Substitutions in a nanobody directed at a CoA transferase

The target was a CoA transferase from a Chloroflexota bacterium, possibly just one domain of it: MTTDRGQETEHPGARRYACPDGAIRIAVESAEQWHSLAVCLGRPELAYEGSWQVARKAPADGPLAAVVASMFAEDTAQRWQARLEAHGVPCTVVA

The starting binder was a 113-residue nanobody: QVQLVESGGGLVQPGRSLRLSCAASGYTISNSYVAWYRQAPGKQRELVASINSRGGTFYADSVKGRFTISRDNGKNTVYLQMNSLKPEDTAVYYCNVPRHDYWGQGTQVTVSS

A model of the two together, with the target as the first chain:
Amino acid sequence: MTTDRGQETEHPGARRYACPDGAIRIAVESAEQWHSLAVCLGRPELAYEGSWQVARKAPADGPLAAVVASMFAEDTAQRWQARLEAHGVPCTVVA
Amino acid sequence: QVQLVESGGGLVQPGRSLRLSCAASGYTISNSYVAWYRQAPGKQRELVASINSRGGTFYADSVKGRFTISRDNGKNTVYLQMNSLKPEDTAVYYCNVPRHDYWGQGTQVTVSS
């Protein structure tokens, strides 16, 4: 039986996303950070009671991650980092 | 010109209540997702509560059951009722409209005996 630690470690709130100028790594660690991320992305409907528990169990490359990825593709990693930091979402621009 | 103005902060003893207000001008918040954030000294800003355009709400685990977010669209204002306040609730509280990244200038809440 193979382990799926990679799936449990990576999920839509904890992975890299492509931007036009590079990439950004998101490291959501809590429901409030997941909620802030969804809000920053302009997709507040992704943030409901229980949504973090759903998100952390979702496939890292599934439909939820695809929605998040489409939003990150719309602006630079640097501008995303600034906005996410203002909202308390852990992130790192990847060179 | 859009302005968000927070009010209602102050110094209170643990166990007491405060009601924060976020009054908007130049922008109609009835169709908007509105959030309250807080930031304590030396900490990252964190989401406390939010309310969507349909009245659906979210609360951080640390405030759930104690805080209530609500909206009065007739007054273009969002409220945060804060009950059973604890020293850990001490922070500057900010109102935010995430769609356009509008922020108020914040109101201080201090909970101390």

Numbering is sequential along each chain, without an antibody scheme. The target site comprised a helical stretch from Ala31 to Cys40, the following loop through Pro44 to Glu49, and a second patch around Arg83 and His87. Initially, binder Tyr33 in CDR1 lay against target Val39 and Pro44, and Phe58 in CDR2 covered target Ala31, Glu32 and His35. In CDR3, Pro98 touched target Val39 and hydrogen-bonded through its backbone to Arg83, while framework Tyr37 hydrogen-bonded to target Ser36. All structures and binding effects were computed, and none was tested experimentally.

Making Tyr33→Leu, Asn52→Ser and Gly56→Phe in the binder was predicted to impair recognition. Only the tyrosine had held steady contacts, with target Val39 and Pro44. The mutant could not be placed reliably, leaving the cause unclear.

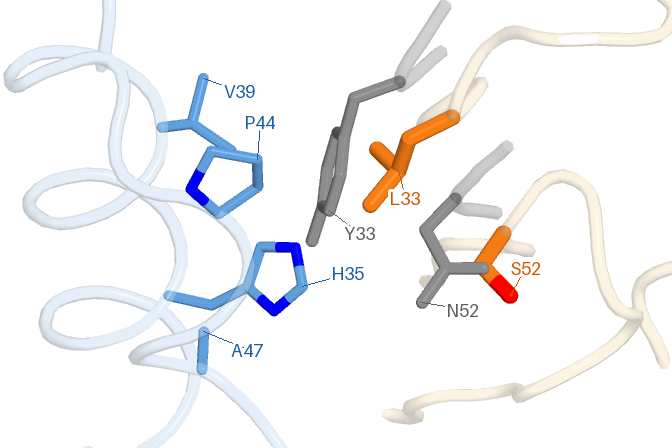
Tyr33→Leu and Asn52→Ser near target Val39, Pro44 and Ala47, with old side chains gray, new ones orange and target residues blue. Throughout, dashed lines are the polar contacts of just the one model drawn; the description keeps to bonds found in a majority of the models.

For Asn96→Leu, Pro98→Ile and Asp101→Ser, computed affinity fell below that of the starting design. Two polar side chains that grazed target His87 were replaced, along with the proline beside Val39. No dependable binding mode emerged.

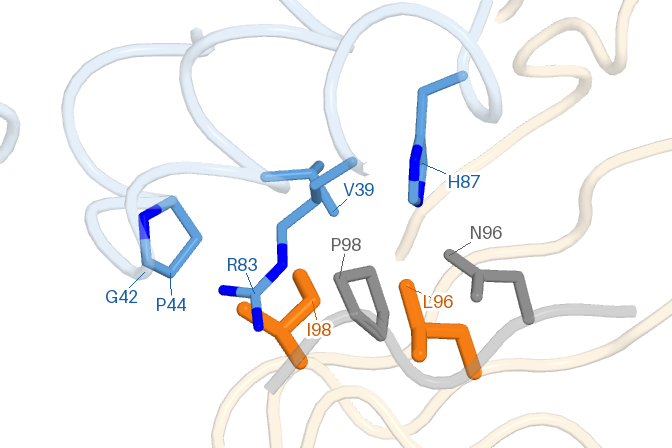
Pro98→Ile and Asn96→Leu near target Val39, Arg83 and His87.

With Tyr33→Asp, Ser50→Asn and Pro98→Lys, the binder was expected to bind less avidly. Its position was uncertain, but putting charges on two residues that had touched nonpolar target Val39 may have been costly.

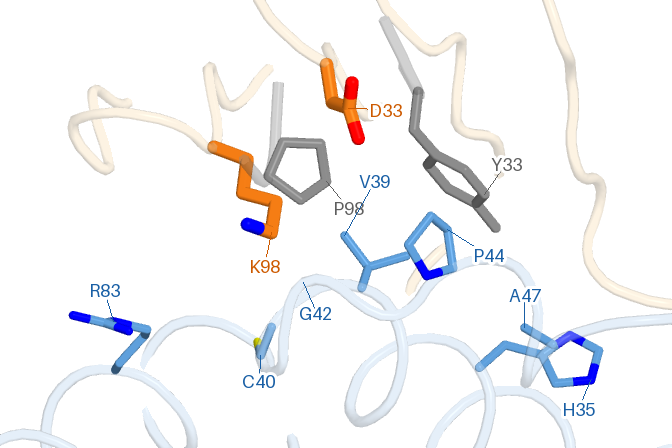
Pro98→Lys and Tyr33→Asp near target Val39, Pro44 and Arg83.

Predicted binding with Ser50→Thr, Phe58→Ser and Pro98→Val worsened. Serine could hardly cover target Ala31, Glu32 and His35 as the phenyl ring had, though there was no trustworthy complex to confirm this.

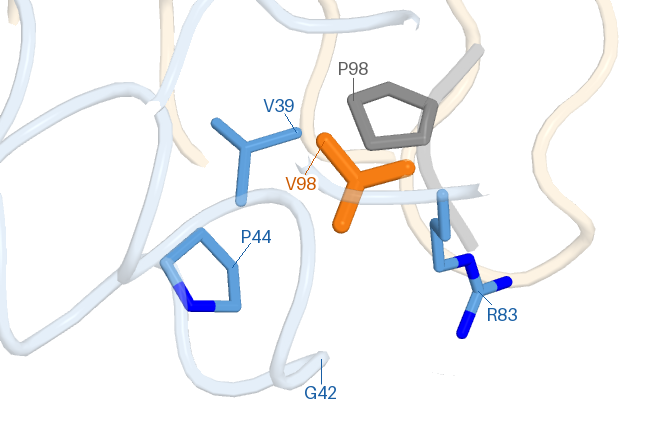
Pro98→Val near target Val39, Pro44 and Arg83.

Tyr33→Phe, Asn96→Glu and Asp101→Asn also produced looser modeled binding. A ring remained available for target Val39 and Pro44, and the other two positions had only brushed the His87 patch, so the old contacts did not explain why this mutant found no settled orientation. The starting design remained the best so far.

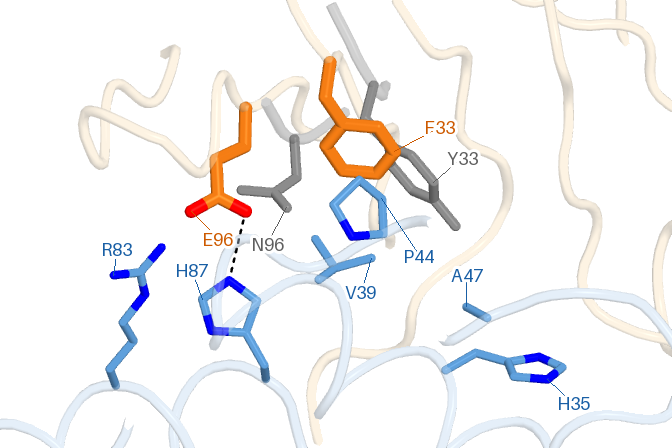
Tyr33→Phe and Asn96→Glu near target Val39, Pro44 and His87.

Introducing Tyr33→Leu, Ser53→Pro and Pro98→Gly was predicted to improve recognition greatly. Leu33 kept target Val39 and Pro44 and added Ala38 and Ala47, suggesting that a branched aliphatic side chain fitted this nonpolar patch well. Pro53 newly met target Pro44, while Gly98 gave up Val39 but retained the backbone hydrogen bond to Arg83. Binder Ala35 and Tyr37 now reached Val39, although the framework lost a hydrogen bond to target Ala86 and a salt bridge to Glu49. No substitution could be credited alone, and all three were carried forward as the best design so far.

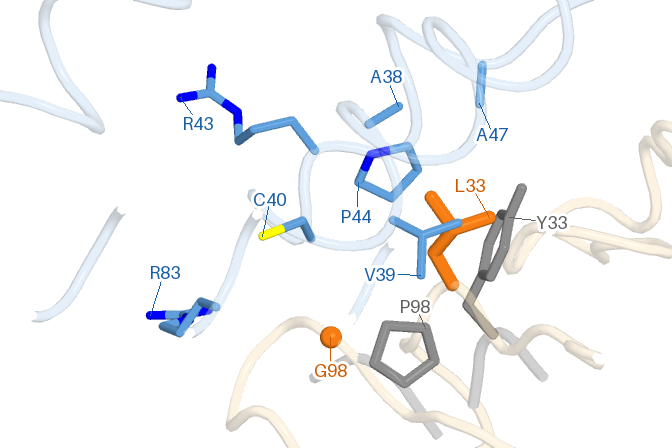
Tyr33→Leu and Pro98→Gly near target Ala38, Val39, Pro44, Ala47 and Arg83.

For Leu33→Tyr, Phe58→Tyr and Asn96→Gly, computed affinity dropped far below that of the new best design. The mutant could not be positioned with confidence. It gave up both the leucine and the Asn96 amide, which by now hydrogen-bonded to target His87.

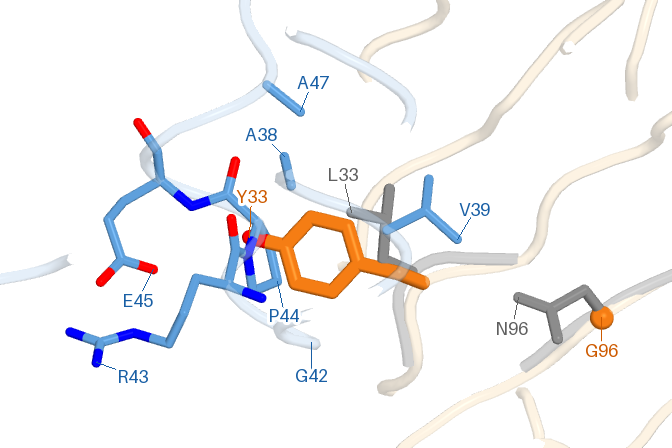
Leu33→Tyr and Asn96→Gly, superimposed on the earlier design's pose, near target Ala38, Val39 and Pro44.

With Ala35→Leu, Ser50→His and Pro53→Met, the binder was expected to bind much less avidly. Leu35 still touched target Val39 and His50 gained a hydrogen bond to target His35, but Met53 lost Pro44. The framework regained its links to target Ala86 and Glu49, while binder Tyr37 left Val39. The added bulk may have pushed the binder back toward its original seating.

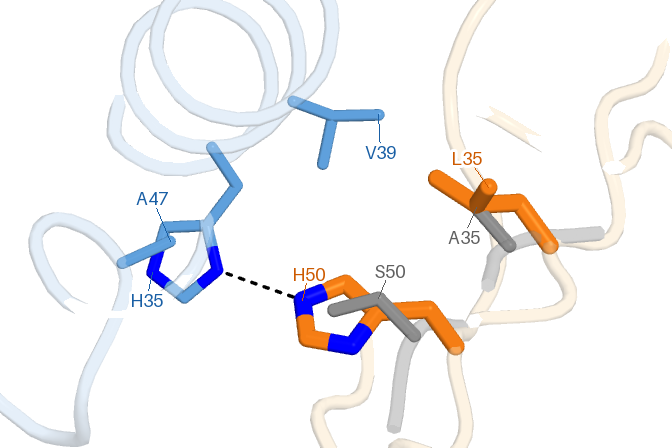
Ser50→His and Ala35→Leu near target His35, Val39 and Ala47.

Predicted binding with Leu33→Tyr, Asn96→Leu and Asp101→Glu worsened sharply. Tyr33 reached target Val39 and Pro44 but missed Ala38 and Ala47. Leu96 traded the hydrogen bond to target His87 for contact with Val39. Glu101 touched His87 but lacked the salt bridge that Asp101 had formed with target Arg83, suggesting that length mattered as well as charge.

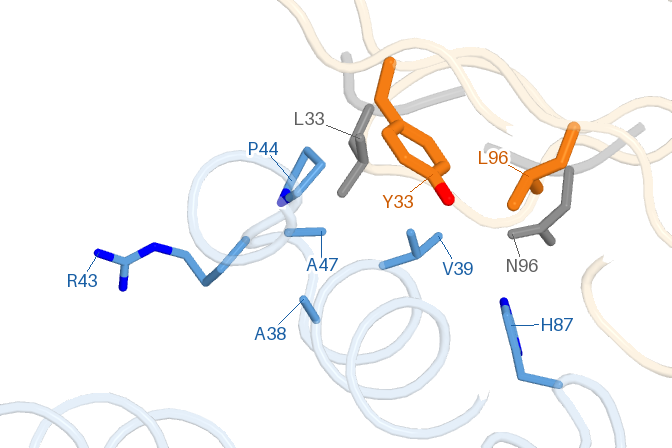
Leu33→Tyr and Asn96→Leu near target Ala38, Val39, Pro44 and His87.

Leu33→Phe, Ala35→Leu and Asn96→Leu produced far looser modeled binding, with no credible arrangement of the complex. Enlarging two residues that shared target Val39 may have crowded it, and a leucine side chain could not hydrogen-bond to His87.

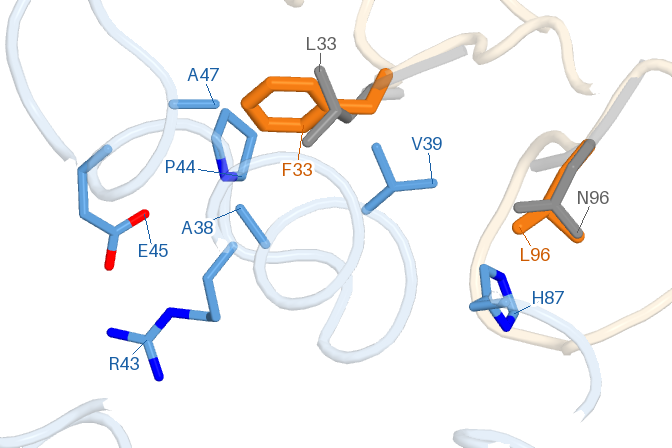
Leu33→Phe and Asn96→Leu, superimposed on the earlier design's pose, near target Val39, Pro44 and His87.

Making Leu33→Gln, Asn96→Asp and Gly98→Leu was predicted to impair recognition severely. The geometry was unresolved, but glutamine brought a polar group to the nonpolar patch around target Val39, and leucine added bulk where the backbone had approached Arg83.

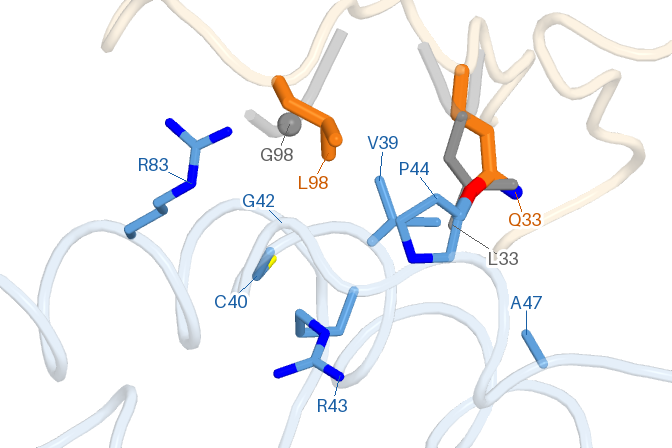
Leu33→Gln and Gly98→Leu near target Val39, Pro44 and Arg83.

For Phe58→Ile, Arg99→Gly and Asp101→Val, computed affinity decreased steeply. The substitutions removed the ring over target His35, the side chain touching Gly42 and the charge paired with Arg83. Without a reliable complex, these losses could not be weighed separately.

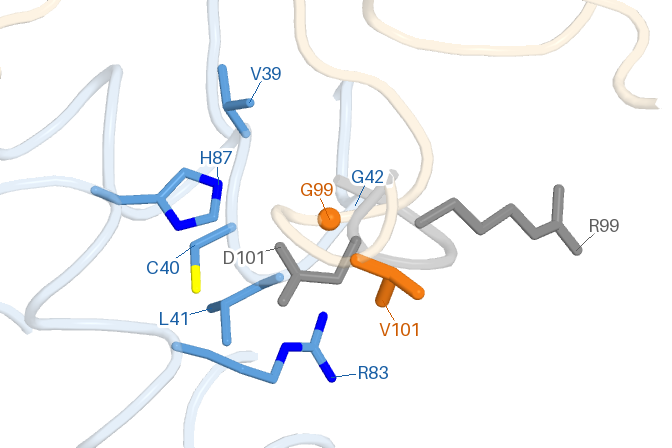
Arg99→Gly and Asp101→Val, superimposed on the earlier design's pose, near target Gly42, Arg83 and His87.

With Asn52→Ser, Gly56→Phe and His100→Arg, the binder was expected to bind more avidly. Gly56 had made no steady contact, whereas Phe56 spread across target His35, Ala47, Tyr48 and Glu49. Ser52 lost the asparagine's faint contact with target Pro44 and Ala47, and residue 100 remained unengaged. The new ring was the likeliest contributor, though it was never added alone, and the gain came despite binder Glu46 approaching the like-charged target Glu32. This became the best design so far. It contained all three substitutions of the unsuccessful first mutant, so their value apparently depended on Pro53, Gly98, Arg100 or some combination.

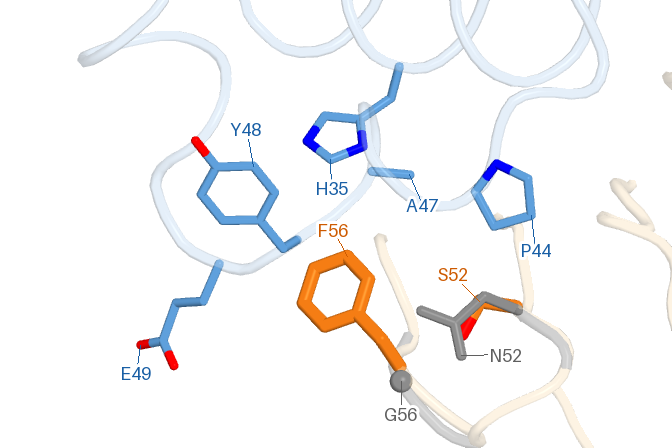
Gly56→Phe and Asn52→Ser near target His35, Ala47, Tyr48 and Glu49.

Against this design, predicted binding with Leu33→Phe, Phe58→Tyr and Gly98→Arg worsened greatly. No clear binding mode was found. The ring may have fitted poorly against target Ala38 and Val39, and the arginine may have been repelled by target Arg83.

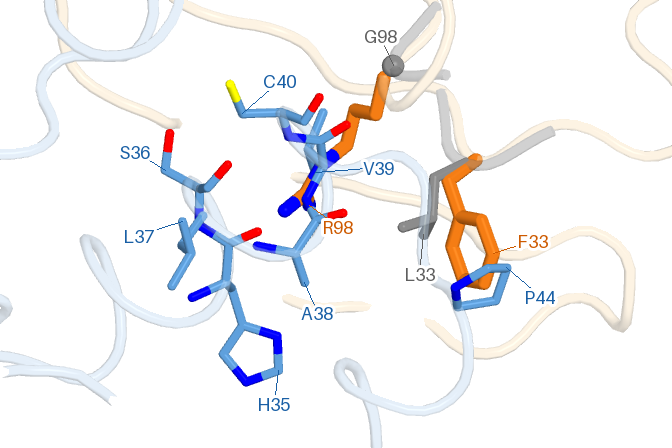
Leu33→Phe and Gly98→Arg, superimposed on the earlier design's pose, near target Ala38, Val39 and Pro44.

Pro53→Phe, Phe58→Leu and Asp101→Gln produced much looser modeled binding and an uncertain placement. The old residues had engaged target Pro44, the Ala31 to His35 surface, and Arg83 and His87, respectively. Neutral glutamine could not have kept the salt bridge.

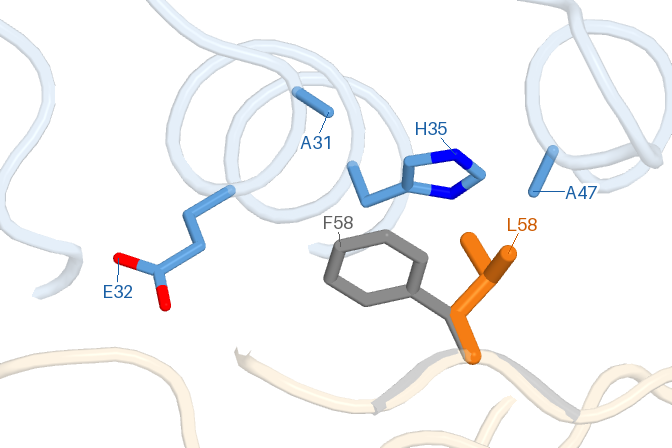
Phe58→Leu, superimposed on the earlier design's pose, near target Ala31, Glu32 and His35.

Introducing Leu33→Gly, Phe56→Ile and Phe58→Trp was predicted to weaken recognition drastically. Gly33 only skimmed target Pro44, and Ile56 held none of the ring's contacts. Trp58 gained a hydrogen bond to target His35 but lost Ala31, while binder Pro53 left Pro44 and Asn96 lost its bond to His87. New polar contacts, including the returning salt bridge to target Glu49, seemingly could not replace the nonpolar coverage.

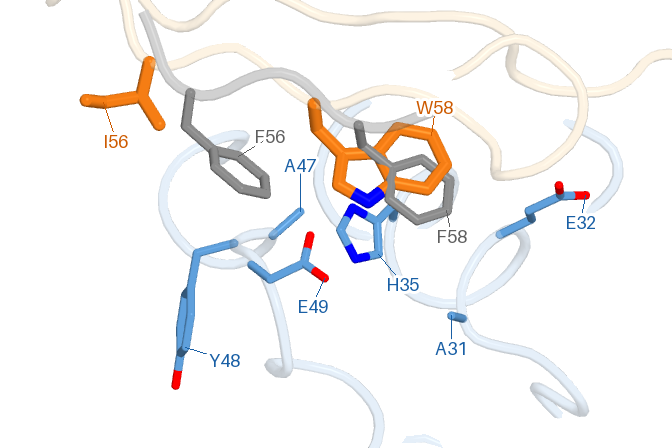
Phe58→Trp and Phe56→Ile near target Ala31, His35, Ala47 and Tyr48.

For Leu33→Trp, Phe56→Arg and Asn96→Gln, computed affinity was far lower than for the best design so far. Trp33 touched target His35, Val39 and Pro44 but missed Ala38 and Ala47. Arg56 kept only target Tyr48, and Gln96 touched His87 without hydrogen-bonding. Binder Ala35 and Pro53 also lost contact, as though the bulky indole held the surfaces apart.

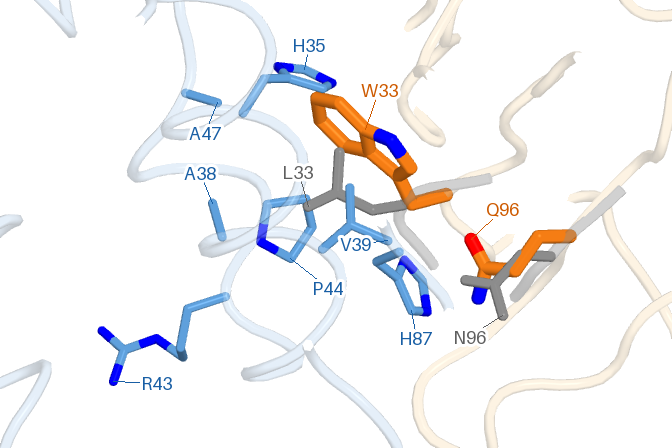
Leu33→Trp and Asn96→Gln near target His35, Val39, Pro44 and His87.

The best design overall carried Tyr33→Leu, Asn52→Ser, Ser53→Pro, Gly56→Phe, Pro98→Gly and His100→Arg. It had a confidently modeled interface and was predicted to bind far better than the start: QVQLVESGGGLVQPGRSLRLSCAASGYTISNSLVAWYRQAPGKQRELVASISPRGFTFYADSVKGRFTISRDNGKNTVYLQMNSLKPEDTAVYYCNVGRRDYWGQGTQVTVSS

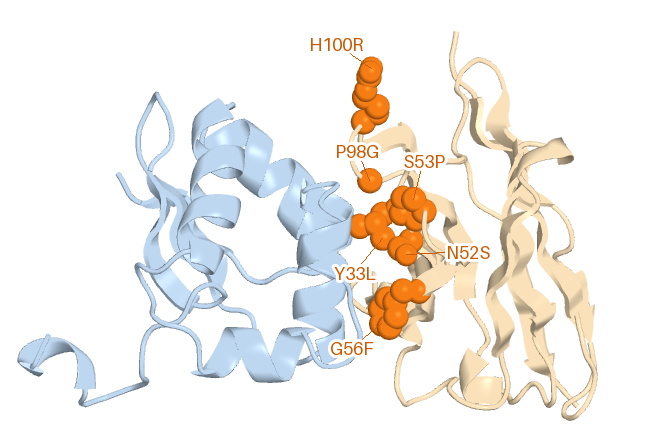
The final complex, with the target pale blue, the binder pale orange and side chains that differ from the start as orange spheres.

Since substitutions always came in groups, each preference is an inference. The predictions favored close nonpolar coverage of target Ala38, Val39, Pro44 and Ala47, with leucine at binder position 33, a small alanine at 35 and proline at 53. They favored phenylalanines at 56 and 58 around target His35, with framework Tyr37 and Leu47 against target Ser36. At target Arg83 and His87, they favored the short polar side chains of binder Asn96 and Asp101, with glycine at 98 bonding through its backbone. The changes to avoid were aromatic, polar or absent side chains at 33, added bulk at 35 or 98, replacement of either phenylalanine, and longer or nonpolar residues at 96 and 101. Extra hydrogen bonds did not rescue predicted binding in mutants that loosened the fit around target Val39 and Pro44.